Our target was a macro domain-containing protein from Anaerolineaceae, with this sequence: MSQCIRSTNLSPQASLEICQGDITLEAVDAVVNAANAHLIHGGGVAAAIARRAGLPLDKESREWVQQHGPVTHTAPALTSAGAMPARYVIHAVGPIWGEGSEEPRLAETIHAVLALASQNGFASLAFPAISTGIYGFPKQLAAPIFFNTIQSYFTAEPESSIKLVRIVLYDQATLDAFLGEFDRWTANR

And here is the 63-residue minibinder we started from: VRKYVKAVADHVDVDESEIEFLSYNIKPDSQDPKIIYVLIKFIYDGEEHELGFNYAEVLEKYG

A model of the two together, with the target as the first chain:
């Protein structure tokens, strides 16, 4: 079970939490996967999700790509969550650091996830720190993009079904970076 | 071959005898070609499945 360390209101009915824990144990409507375009869940958070969810998630992932082609930054995939306590997994493909336009692409990715979650009527959602692992996005730069994009979404979409957004972080370095940037972000709002 | 059956059995959390290996394919990540996956096709519980793993990790752990 994750531990919520920071929270703030995004709107009168929606909140943002920054938590330490294992995202695969989150009992939310959707867990977000830090995916690659072909949904080959071979490492990092993606491998942890695939192992916990079991073979149905891998099958649905393969079928999704067969039907729709590779996942893009603006069109995340949706699968069941298999044996995980979450109901669904949203597979989001973030930018690779160094490719150019990484900051707006990370924002697009986060926005597309929120839009898909709202479109499906989800009330709760858990994000990992997309792109900050093997794709190399600096944690201190990624954190405010998450906060700004999430806040902007709820400002623009007051009718969203989403009531809870969690950012669930496992490793201490990522957690410390997100907590530090969260405190800076809240001080400057 | 043996390393691939081990990797699948470990992932599915079953004995290796429950896995019937079919084939494997090596595929680079479409966004970062330095990342290499191995895609393993197998039969389990009467159904065909496919799983992807980080290739270097499979070689290190099971090779």

Let me show you the site. On one side, the binder's first helix and its strands met a helical stretch of the target around Arg51, Leu55 and Arg62. In the middle, the strands lay against a target loop carrying Ile40 and Gly42. On the other side, a binder loop reached the target's Ile96, Ile134 and Tyr135.

All the structures and outcomes here were computed, and none came from an assay. At each step, a script mutated the best design so far, which I'll call the template.

We began with Q31S+E50L, and this form of the binder was predicted to grip the target less tightly. The binder's loop residue Gln31 had rested against the target's Ile96 and hydrogen-bonded to Tyr135, whereas the shorter serine only grazed Ile96. On the third strand, Leu50 kept Glu50's contacts with the target's Arg62. That suggested the loss came from the loop, although the mutations weren't separated.

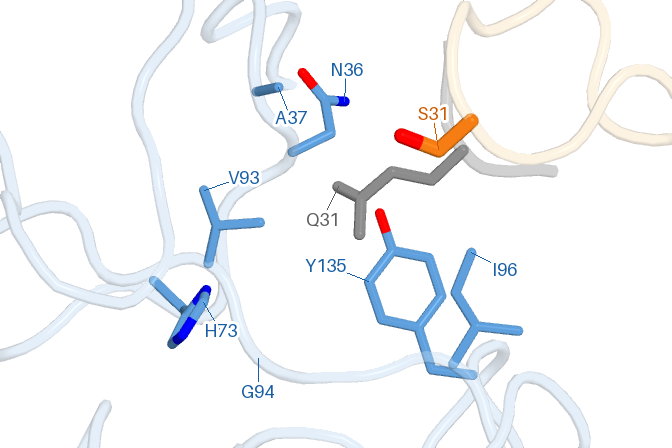
Q31S near the target's Ile96 and Tyr135, with the old side chain gray, the new one orange and target residues blue. Throughout, dashed lines are the polar contacts of just the one model drawn; the discussion ignores those that don't recur across predictions.

The D29S+F42M variant was a far weaker predicted binder than the template. The model couldn't place it reliably on the target. Yet Asp29, in the binder's loop, had only brushed the target's Asn36 and Tyr135, and Phe42, on the second strand, had hardly reached Leu55. Such faint contacts didn't explain the result.

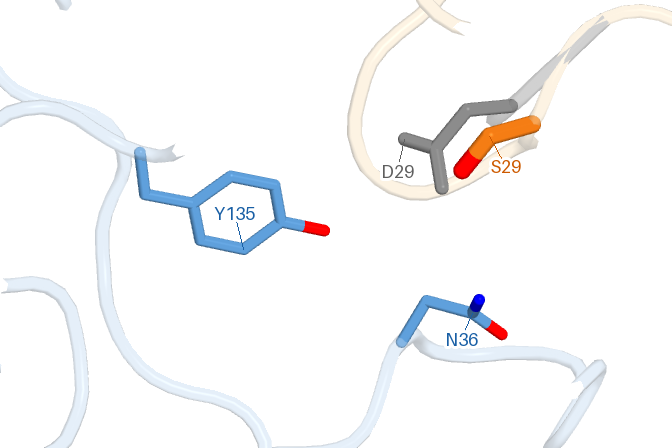
D29S laid onto the template's pose, beside the target's Asn36 and Tyr135.

For I35R+F42L, the model expected binding to fall sharply. Again, no dependable pose emerged. The binder's loop residue Ile35 had nestled against the target's Ile134, a greasy partner that might suit a charged arginine poorly. But Phe42 was replaced here too, and it may have been supporting the binder's own fold.

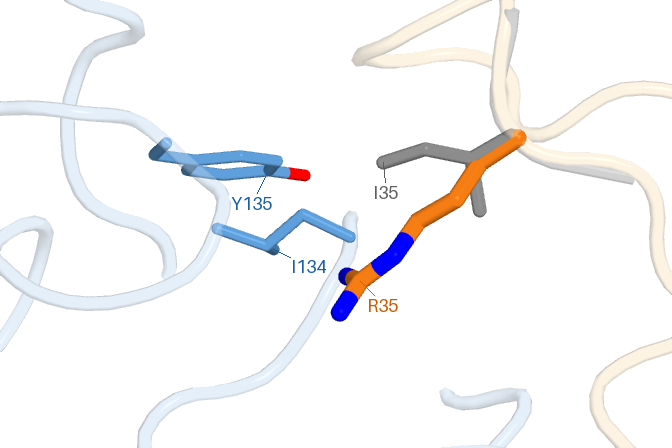
I35R laid onto the template's pose, beside the target's Ile134 and Tyr135.

Now a note on S30W+Q31I: predicted binding went down. The binder's Ser30 had hydrogen-bonded to the target's His38, and tryptophan merely leaned on it. Ile31 kept contact with Ile96 but lost Tyr135. Bulk apparently didn't make up for the polar contacts this loop gave away.

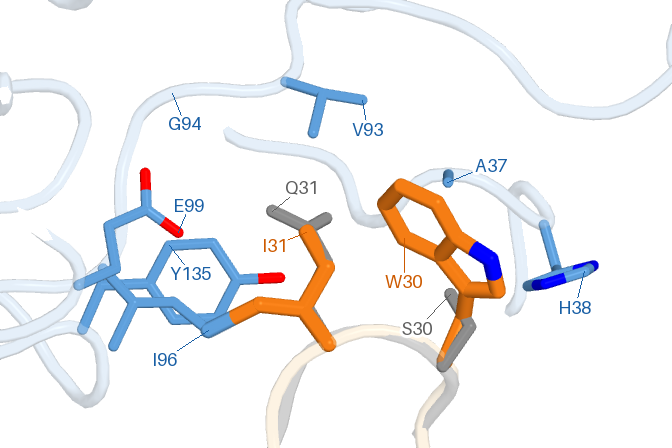
S30W+Q31I, with the target's His38, Ile96 and Tyr135.

The Q31R+N54L form was predicted to hold the target more tightly. The binder's Arg31 gave up Tyr135 but stayed against Ile96, hydrogen-bonded to the backbone of Gly94 and formed a salt bridge with Glu99, despite the target's like-charged Arg105 nearby. On the third strand, Leu54 kept Asn54's backbone hydrogen bond to the target's Gly42 and also covered Gly42 and Gly43. Glycines leave room for a nonpolar side chain to lie close, so either mutation could have helped. Both entered the template.

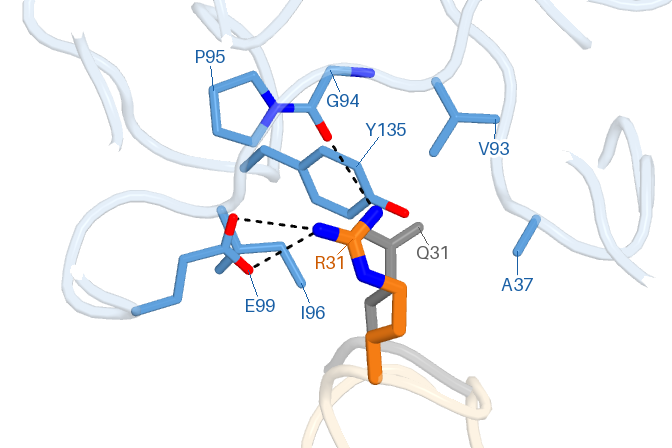
Q31R among the target's Gly94, Ile96, Glu99 and Tyr135.

With I36Y+L54N, we had a much weaker predicted binder than the template. It had no reliable pose. Asn54 had been compatible with a pose in the starting design, so I'd suspect Tyr36. However, the binder's Ile36, on the second strand, had made no steady target contact, so any harm was probably indirect.

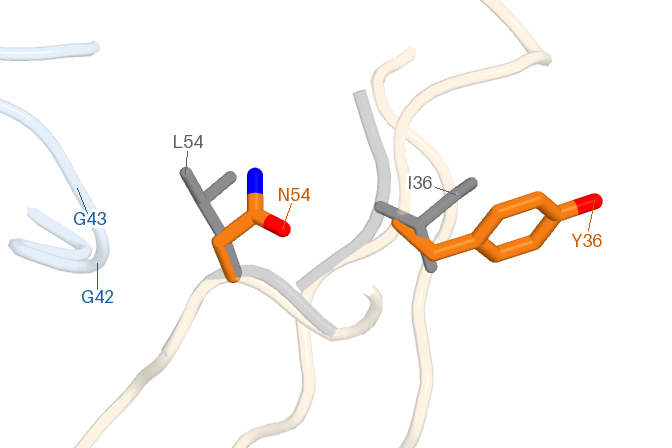
I36Y+L54N laid onto the template's pose, with the target's Gly42 and Gly43.

For D32L, the model expected binding to rise. Asp32, in the binder's loop, had scarcely reached the target's Ile96, while leucine settled against it. A hydrocarbon side chain presumably suited that nonpolar surface better than a carboxylate did. Leu32 joined the template.

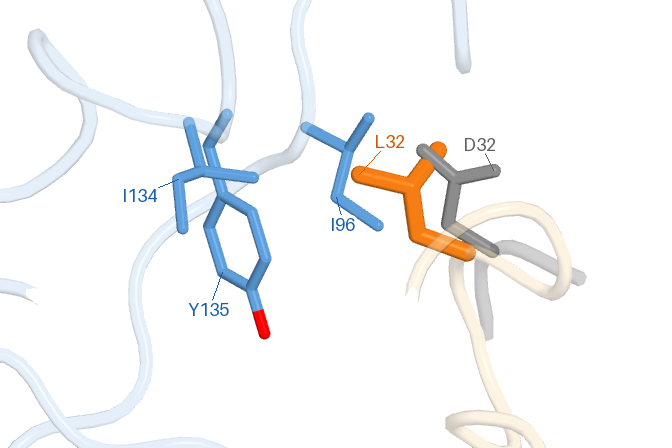
D32L beside the target's Ile96, Ile134 and Tyr135.

As for R31I, predicted binding went down a long way. Isoleucine still met the target's Ile96, but the links to Gly94 and Glu99 vanished, along with the bond from the binder's Ser30 to His38. Because this mutation came alone, it was our cleanest evidence that nonpolar contact couldn't replace what arginine offered.

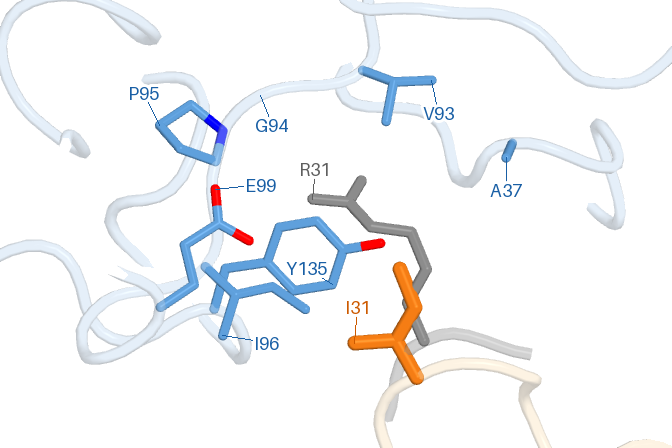
R31I among the target's Gly94, Ile96 and Glu99.

The L39F form had a looser predicted grip on the target. On the binder's second strand, phenylalanine lay against the target's Ile40, just as leucine had. Elsewhere, though, Ser30 lost its bond to the target's His38, and Glu50 no longer rested against Arg62. Perhaps the larger ring shifted how the binder sat.

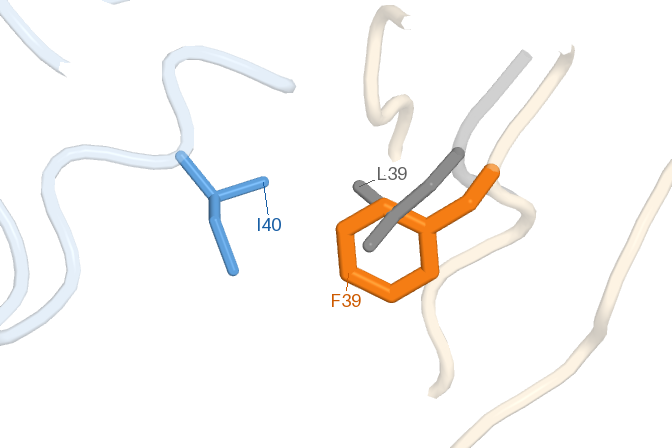
L39F against the target's Ile40.

The R31H+H49E variant was modelled as a far weaker binder than the template. On the third strand, Glu49 kept His49's contact with the target's Leu55 and gained a salt bridge with Arg62. But His31, shorter than arginine and usually neutral, retained only Ile96. The new salt bridge apparently couldn't offset losing Gly94 and Glu99.

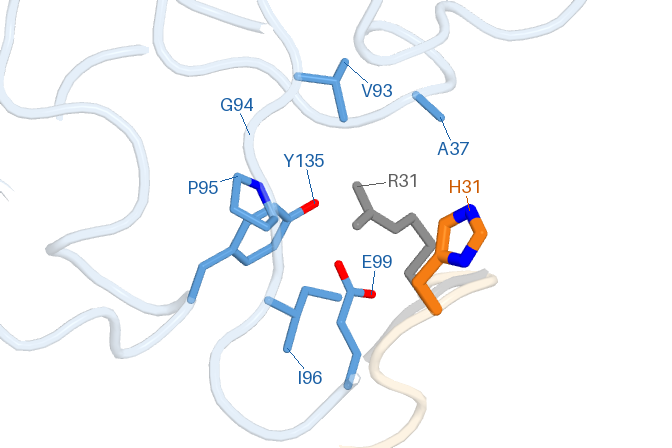
R31H among the target's Gly94, Ile96 and Glu99.

For R31K+L54K, the model expected a steep fall in binding. You might think lysine could stand in for arginine, but the binder's Lys31 met Ile96 without engaging Gly94 or Glu99. Arginine's longer reach and forked hydrogen-bonding tip seemed to matter beyond charge. Lys54 still covered the target's Gly42 and Gly43 but lost the backbone hydrogen bond, so it may have shared the blame.

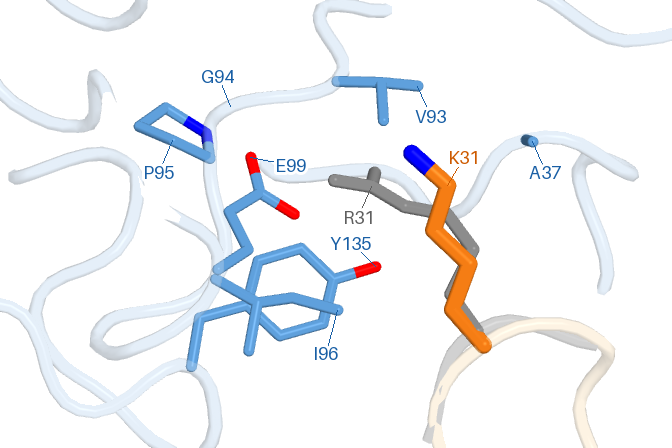
R31K among the target's Gly94, Ile96 and Glu99.

Turning to R31N+L54Y, predicted binding went down. The binder's short Asn31 only skimmed the target's Ala37 and Ile96. Tyr54 preserved leucine's contacts and extended to the target's Ile134. That may have cushioned the loss of arginine, but tyrosine was never tried alone.

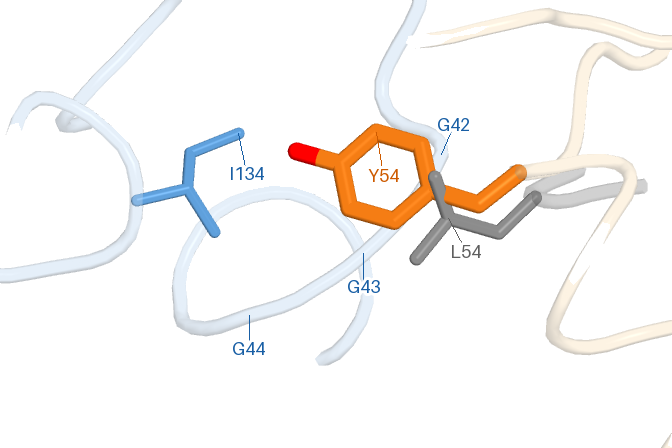
L54Y beside the target's Gly42, Gly43 and Ile134.

The L32N form was expected to grip the target less tightly. Asparagine made only glancing contact with the target's Ile96, much as aspartate had. So removing the original negative charge was probably not the whole story, and leucine's nonpolar surface seemed to count.

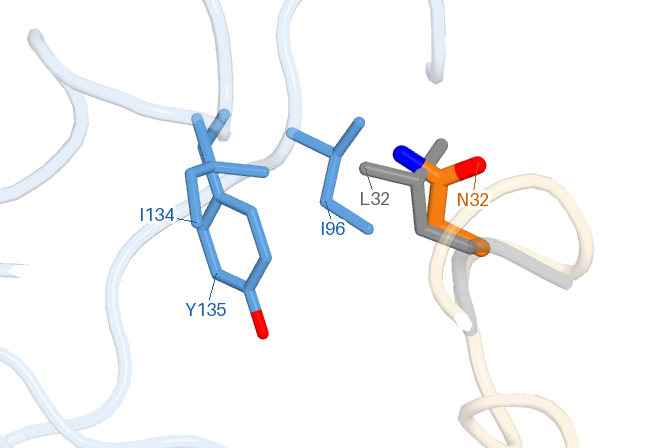
L32N beside the target's Ile96, Ile134 and Tyr135.

The I35L variant was about level with the template in predicted binding. Both side chains sat against the target's Ile134, suggesting that this loop position accepted either branching pattern. The template kept Ile35.

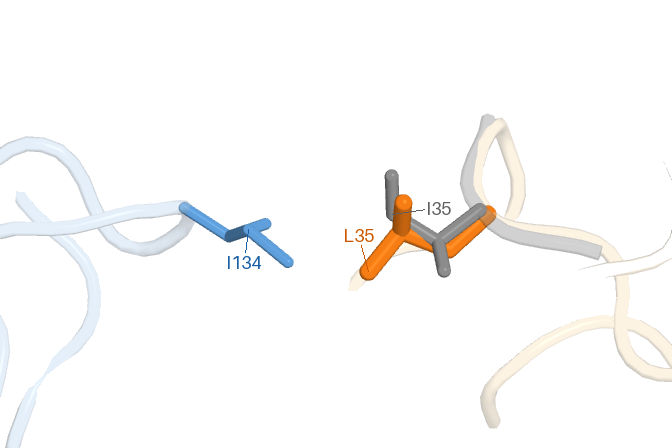
I35L against the target's Ile134.

For H11W, the model expected binding to rise. In the binder's first helix, His11 had lain against the target's Ala50 and Arg51. Tryptophan kept those contacts and spread onto Gly54 and Leu55, and a backbone hydrogen bond to Arg51 appeared. Its broad ring probably covered more of this surface, where alanine and glycine left room. Trp11 went into the template.

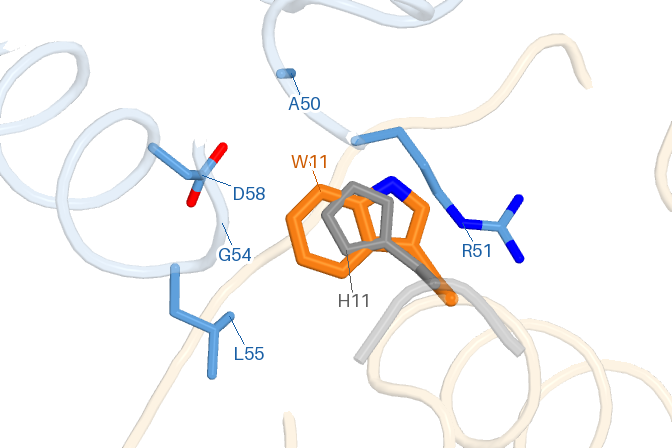
H11W beside the target's Ala50, Arg51, Gly54 and Leu55.

That brought us to the best design, H11W+Q31R+D32L+N54L, which was predicted to bind far better than the start, with a confidently modelled interface: VRKYVKAVADWVDVDESEIEFLSYNIKPDSRLPKIIYVLIKFIYDGEEHELGFLYAEVLEKYG

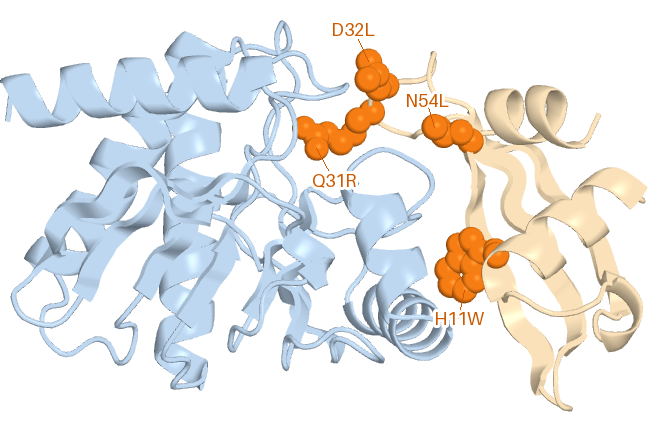
The whole final complex, with the target pale blue, the binder pale orange and side chains that differ from the start as orange spheres.

So what did this target want from a binder? Most clearly, the predictions favored arginine at binder position 31, lying along the target's Ile96 and reaching Gly94 and Glu99. They favored nonpolar side chains nearby: leucine at 32 against Ile96 and Tyr135, and isoleucine or leucine at 35 against Ile134. At 11, they favored a broad aromatic ring over the target's helical surface. Leucine at 54 fitted over the glycine loop, although its own contribution was never isolated.

The rest of the interface came from the starting design. The binder's Val12, Tyr44, His49 and Leu51 gathered around the target's Leu55, while Asp10 and Glu50 made backbone hydrogen bonds to Arg51 and Arg62. Tyr37 and Leu39 met the target's Ile40, with Tyr37 also bonding to Asn36.

The predictions argued against replacing Arg31, even with lysine, against small polar residues at 32, and against phenylalanine at 39. They also suggested caution with the binder's Ile36 and Phe42. These had little or no target contact, yet every paired mutation involving either left the model without a reliable pose.